Side-chain replacements in a nanobody against a Tepidimonas LTXXQ motif family protein

The target is an LTXXQ motif family protein from the bacterium Tepidimonas, with this sequence: MTTPFFATRRSQVRRATTAALLAGGLALAAAPALARTSVADESTPIAELMPLLIKHDAQLGLNDAQRQALEQFRKEAMPRRIALTKRIRDLRGELRLAILEGAPAARRDELRQQLVQAEQEHLQARERCVDFVRSTLSPEQFARVRQWYIDGIQ

The binder is a nanobody, which starts from this sequence: QVKLQESGGGLVQPGESLTLSCAVSVRVSSDLFRGWYRQAPGKQREMVASIFESGKTYYLDSVKGRFTVSRDNTKNTVKLQMNSLKPEDTAIYYCNALLLVGGSWGPYWGQGTQVTVSS

In silico complex, binder last:
């Protein structure tokens, strides 16, 4: 007949561990999603133009060649853009924790350098999109897109 | 310095053919897009033909079946074969490219080459 004395001592340890974990539950109070969304969007001087073109499709008067070229550019750029956005989000999260935990300066420097490089690539990708749209549209069409963009960020 | 060099323009009779070439002067890390554009006197520039890195091509309706764009990556060259030329094809033809060179992206434009089809 096995005695259950282990259960009693493990119960007391679990109570103390649970209390420490409940105190550690302050991590759930972080609301980084709202701050993360706002800061991430404002850190880039230009947004993607393709959603704006889609929104105003009826008003642009794209011919079939223009439409097909724009759609192909979006398809070819999308996988790299998705991967890059995820990498930036992950690096920002990792660097945030490293700063808050006082990680060694060398580790924080490495993360910071990787983040800056990824953000530069992201900005360059958006610039390429703007340049492609300008080349593909007529000057009159692009002037309208530019105005819709400017009106939308006021 | 990145240079796009168009060549192959000239004066031809209706129904004749020309081949335009667009060569890049430097090694390219990525070549996402090449496009041929034209501008006739008094008109806005229009896209005539384009080719993506994937090899997909697109054409202005008025040149479909007559013009063919192709890419030779070993020579960093894109060509526009123009068959059955008409007087309305008379224009300055420009090459445009989205290239990665030396860590920098840019659109690059050539200086243009004149194509004249006598009327």
């Amino acid at each position: 007949m096995t005695t259950p004395f282990f259960a009693t001592r493990r119960s007391q340890v679990r109570r103390a561990t649970t209390a420490a974990l409940l105190a550690g539950g302050l991590a759930l109070a972080a609301a980084p999603a709202l701050a993360r969304t706002s800061v991430a969007d404002e850190s880039t001087p230009i947004a993607e133009l393709m959603p704006l073109l889609i929104k105003h499709d009826a008003q642009l008067g794209l011919n079939d060649a223009q439409r097909q070229a724009l759609e192909q550019f979006r398809k070819e750029a999308m996988p790299r853009r998705i991967a890059l956005t995820k990498r930036i989000r992950d690096l920002r999260g990792e660097l945030r924790l490293a700063i808050l935990e006082g990680a060694p300066a060398a580790r924080r420097d490495e993360l910071r350098q990787q983040l800056v490089q990824a953000e530069q690539e992201h900005l360059q990708a958006r610039e390429r999109c703007v340049d492609f749209v300008r080349s593909t549209l007529s000057p009159e069409q692009f002037a309208r897109v530019r105005q819709w963009y400017i009106d939308g960020i006021q | 310095q990145v240079k796009l060099q168009e060549s192959g323009g000239g004066l031809v009779q209706p129904g004749e053919s020309l081949t335009l070439s667009c060569a890049v002067s430097v090694r390219v890390s990525s070549d996402l897009f090449r496009g041929w554009y034209r501008q006739a006197p008094g008109k806005q520039r229009e896209m005539v033909a384009s080719i993506f890195e994937s090899g997909k091509t697109y054409y202005l309706d008025s040149v479909k079946g007559r013009f063919t764009v192709s890419r030779d990556n070993t020579k960093n060259t894109v060509k526009l074969q123009m068959n059955s030329l008409k007087p309305e094809d008379t224009a300055i033809y420009y090459c445009n490219a989205l290239l990665l060179v030396g860590g920098s992206w840019g659109p690059y434009w050539g200086q243009g080459t004149q194509v004249t089809v006598s009327s």

The site is mostly helical and draws on two stretches of the target, Asn63 to Arg80 and Gln124 to Ser138. It offers two aromatic rings, Phe73 and Phe132, among many polar and charged side chains. Numbering runs sequentially along each chain and follows no antibody scheme.

All structures and outcomes here are computed predictions, plausible but untested by experiment. Each mutant is made from, and compared with, the best design so far, called the template.

What does F33L, in the binder's CDR1, do to the starting design? Computed binding goes down, and the template is kept. Binder Phe33 rests against target Phe132, whereas the leucine mutant cannot be placed reliably on the target. Leucine is still hydrophobic, so the likely loss is the broad, flat ring.

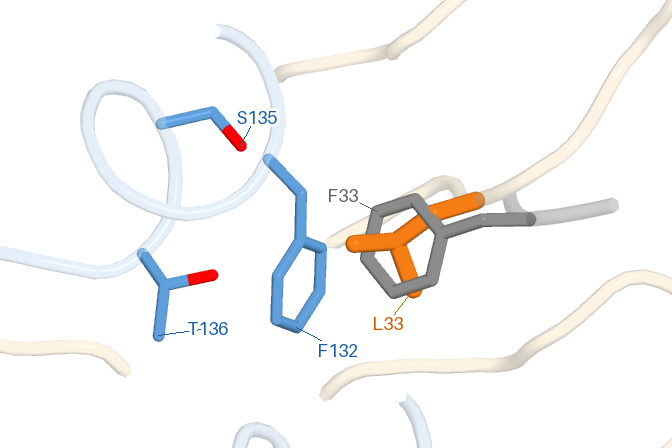
F33L is shown with the old side chain in gray, the new one in orange, and target Phe132, Ser135 and Thr136 in blue. Only one of the repeated predictions is pictured each time, with dashes for its possible hydrogen bonds; the text goes by what most predictions agree on, which may be fewer bonds.

How does Y58F in CDR2 fare together with G106D in CDR3? The pair sends computed binding down, and neither is retained. Binder Tyr58 lies against target Gln68 and Gln72 and hydrogen-bonds to the latter, while Gly106 has no steady partner. The mutant's placement is uncertain. Removing the hydroxyl could matter, as could putting a charge where a flexible glycine was, but the two effects cannot be separated.

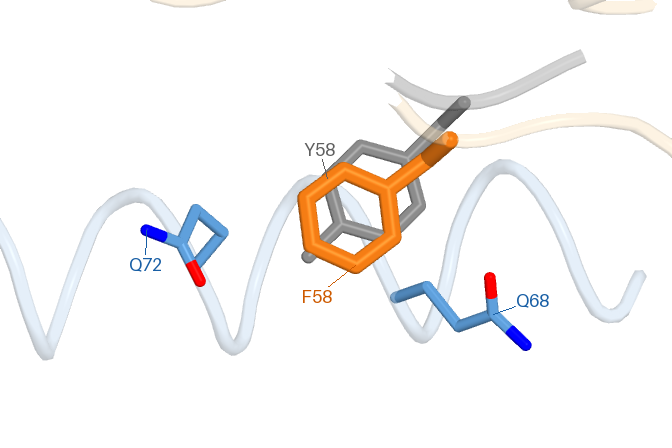
Y58F is shown with target Gln68 and Gln72.

What comes of Y59W in CDR2? Computed binding stays about level, so the template stands. Both tyrosine and tryptophan only graze target Ala65, which suggests that a larger ring finds nothing more to cover here.

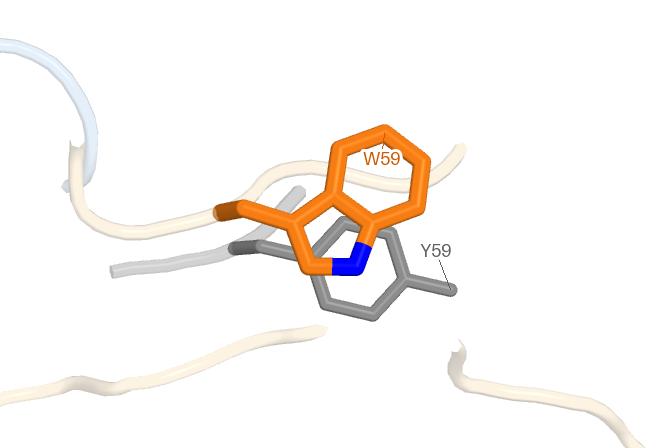
Y59W is shown, with no target residue near enough to be drawn.

What is the effect of W105F in CDR3? Computed binding is essentially unchanged, and Trp105 stays. The tryptophan leans on target Gln124 and Arg128. With phenylalanine the nanobody shifts, setting the new ring against target Phe73, Glu76, Ala77 and Arg80, with a backbone hydrogen bond to Arg128. Binder Phe33, Phe52 and Tyr58 pick up target Ala69, Gln68 and Asp64 respectively, but Phe52 leaves target Phe73, Glu76 and Phe132. The gains and losses appear to cancel.

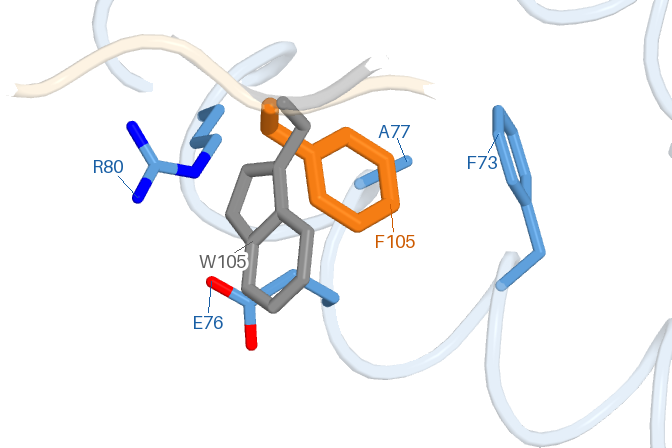
W105F is shown with target Phe73, Glu76, Ala77 and Arg80, the old binder laid onto the new pose.

What happens when CDR2 takes both S54T and Y58W? Computed binding goes up, and this mutant becomes the template. Binder Thr54 keeps the serine's hydrogen bond to target Glu76. Trp58 stays against target Gln68 but lacks the tyrosine's contacts with Gln72. Elsewhere, binder Glu53 gains a salt bridge to target Arg80, binder Met47 takes over from Phe52 against target Phe132, and binder Lys56 moves from target Gln72 to Glu76. The benefit may lie in this rearrangement, and neither replacement can be credited alone.

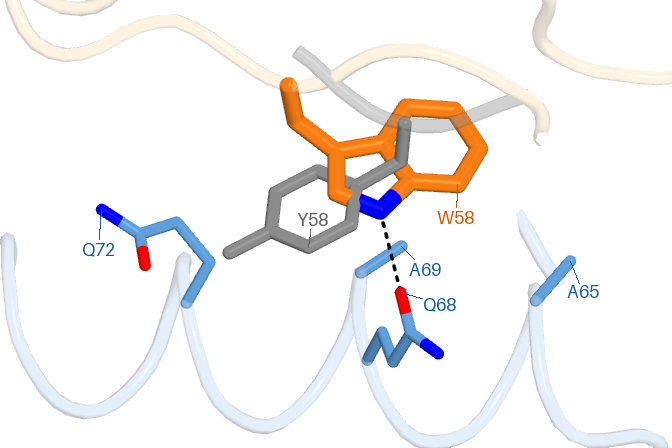
Y58W is shown with target Ala65, Gln68, Ala69 and Gln72.

How does F33L behave in this new template? Computed binding goes down sharply, and Phe33 is kept. Again its contact with target Phe132 gives way to a complex with no dependable arrangement. A loss in two backgrounds strengthens the inference that the ring matters.

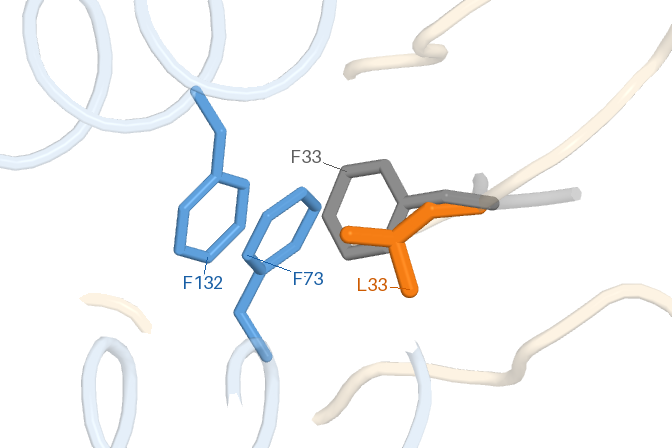
F33L is shown with target Phe73 and Phe132.

What follows from L98P in CDR3? Computed binding goes far down, and the replacement is dropped. Binder Leu98 makes a hydrophobic contact with target Phe73, and the proline mutant finds no convincing fit. Proline has less reach and restricts the backbone, so it may both remove the contact and distort the loop.

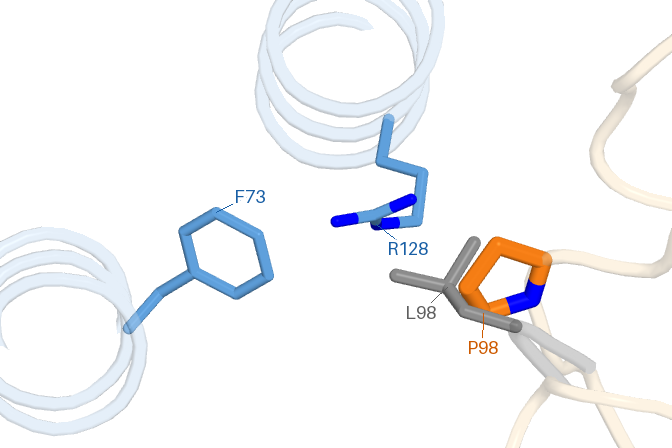
L98P is shown with target Phe73 and Arg128, the mutant laid onto the template's pose.

What do E53T in CDR2 and S104R in CDR3 do together? They take computed binding steeply down, leaving the template as it is. Binder Glu53 pairs with target Arg80, while Ser104 just brushes target Gln124. The mutant's contacts cannot be read with confidence. Losing an acid and adding a base plausibly suits a site bearing Arg80 and Arg128 poorly, though either replacement could dominate.

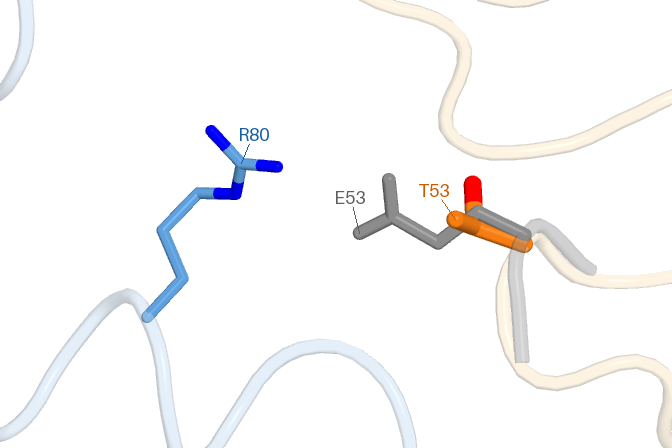
E53T is shown with target Arg80, the mutant laid onto the template's pose.

And what of S104E on its own? Computed binding goes down by a wide margin, so Ser104 remains. The serine's faint contact with target Gln124 does not explain so large a loss, and the mutant has no trustworthy placement. A long, charged side chain may disturb this part of CDR3.

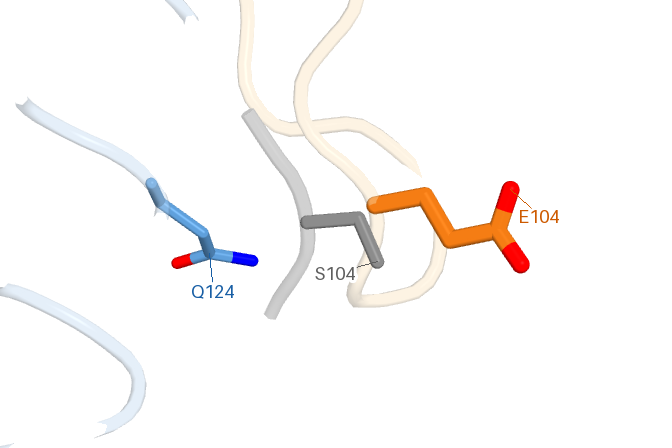
S104E is shown with target Gln124.

How does the neighbouring replacement G103S turn out? Computed binding goes down heavily, and the mutant is set aside. Binder Gly103 only skims target Gln120 and Gln124, and with serine no clear binding mode emerges. The contacts give little explanation, but the loop may need a backbone shape that glycine adopts most easily.

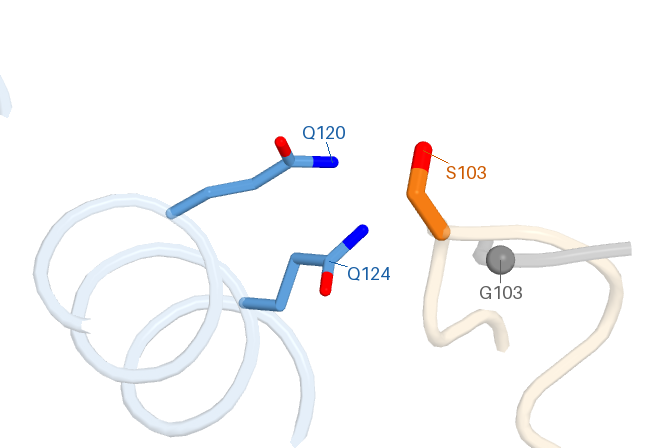
G103S is shown with target Gln120 and Gln124, the mutant laid onto the template's pose.

What does L32Y in CDR1 bring? Computed binding goes up sharply, making this the template. Binder Leu32 touches target Arg128, and Tyr32 keeps that contact while also reaching target Phe73. Binder Trp105 gains a hydrogen bond to target Gln124, although binder Phe52 loses target Gln72. The longer, aromatic side chain probably helps by spanning both stretches of the site, since a ring can pack well with either a phenylalanine or an arginine.

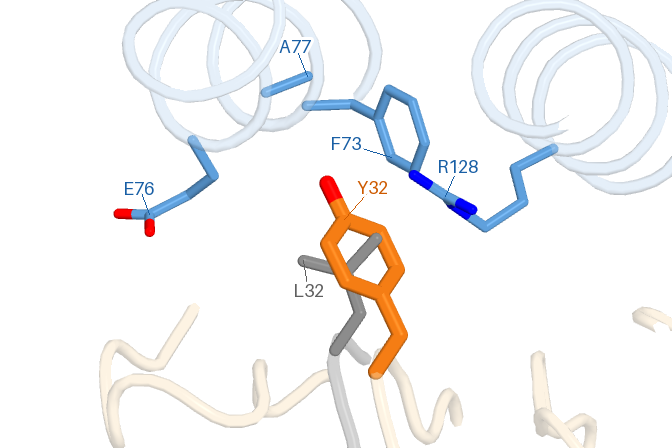
L32Y is shown with target Phe73, Glu76, Ala77 and Arg128.

Where does W58N in CDR2 lead? Computed binding goes a long way down, and Trp58 is retained. In the current template the tryptophan covers target Gln68, Ala69 and Gln72, whereas asparagine reaches only Gln68. Binder Leu98 also loses target Phe73. New contacts from binder Phe52 to target Gln72, and from the Tyr59 backbone to target Gln68, apparently cannot make up for the broad ring.

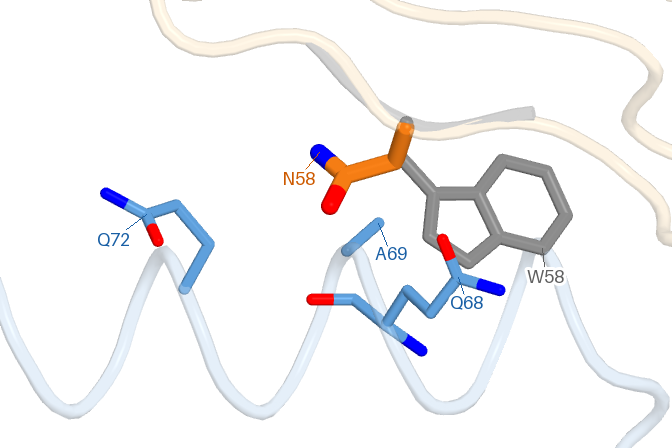
W58N is shown with target Gln68, Ala69 and Gln72, the old binder laid onto the new pose.

What results from combining F52I and K56P in CDR2? Computed binding goes down greatly, and neither is carried forward. Binder Phe52 sits against target Phe73 and Glu76, and Lys56 also meets Glu76. The mutant has no reliable position on the target. The lost ring, the lost positive charge and proline's backbone constraint are all possible causes.

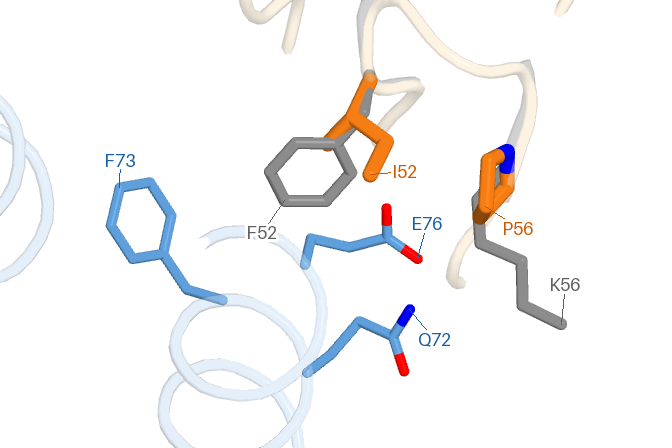
F52I and K56P are shown with target Gln72, Phe73 and Glu76, the mutant laid onto the template's pose.

How does the template respond to Y32S in CDR1? Computed binding goes down, so Tyr32 stays. Where tyrosine spans target Phe73 and Arg128, serine scarcely reaches Arg128. Binder Trp105 loses its hydrogen bond to target Gln124, while binder Phe52 and Leu98 gain target Gln72 and Arg128 respectively. Neither leucine nor serine reaches Phe73 from this position, which points to that contact as tyrosine's advantage.

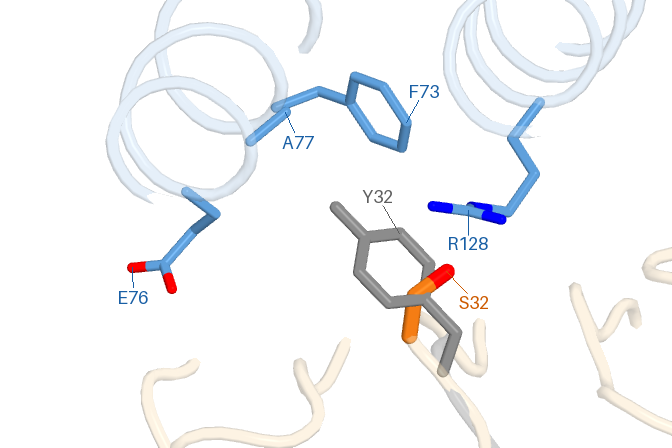
Y32S is shown with target Phe73, Glu76, Ala77 and Arg128.

What happens with E53D in CDR2? Computed binding goes up, and the replacement is kept. In this template binder Glu53 no longer holds a steady contact, but Asp53 forms the salt bridge to target Arg80. The shorter acid may hold its charge in place more readily. Binder Tyr32, Glu46 and Leu60 also gain target Arg80, Ala65 and Gln68 respectively, while Thr54 loses its hydrogen bond to target Glu76.

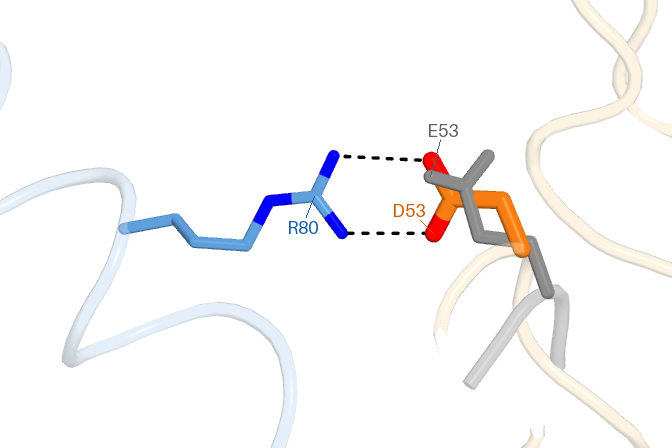
E53D is shown with target Arg80.

The best design overall carries L32Y, E53D, S54T and Y58W. Its computed binding is far above that of the start, and its interface is predicted with confidence. Its sequence is: QVKLQESGGGLVQPGESLTLSCAVSVRVSSDYFRGWYRQAPGKQREMVASIFDTGKTWYLDSVKGRFTVSRDNTKNTVKLQMNSLKPEDTAIYYCNALLLVGGSWGPYWGQGTQVTVSS

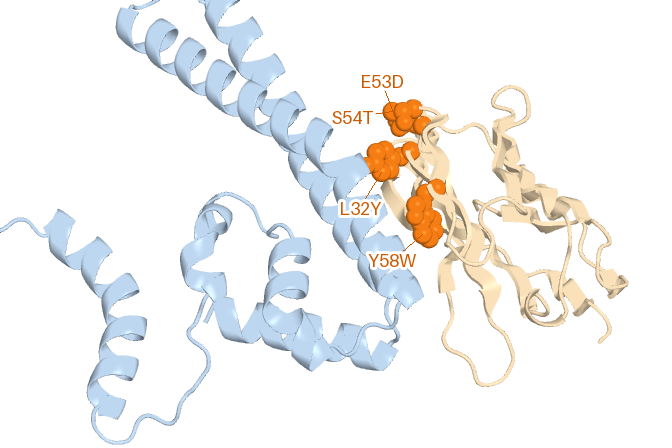
The whole final complex is shown with the target in pale blue, the binder in pale orange, and the side chains that differ from the start as orange spheres.

Against this target, the predictions favor a binder that gathers hydrophobic side chains around target Phe73 and Phe132. Binder Tyr32 and Phe33 have the most direct support, with Met47, Phe52 and Leu98 completing the patch. They also favor a broad ring at binder position 58, lying along target Gln68, Ala69 and Gln72, and a short acid at 53, facing target Arg80. Binder positions 59 and 105 each accept the other aromatic residue tried, without benefit.

The predictions argue against smaller, non-aromatic side chains at binder positions 32, 33 and 58, and against proline at 98. Gly103 and Ser104 are best left as they are, even though they hardly meet the target. Y58F with G106D, E53T with S104R, and F52I with K56P are disfavored as pairs, with the share of each replacement unresolved.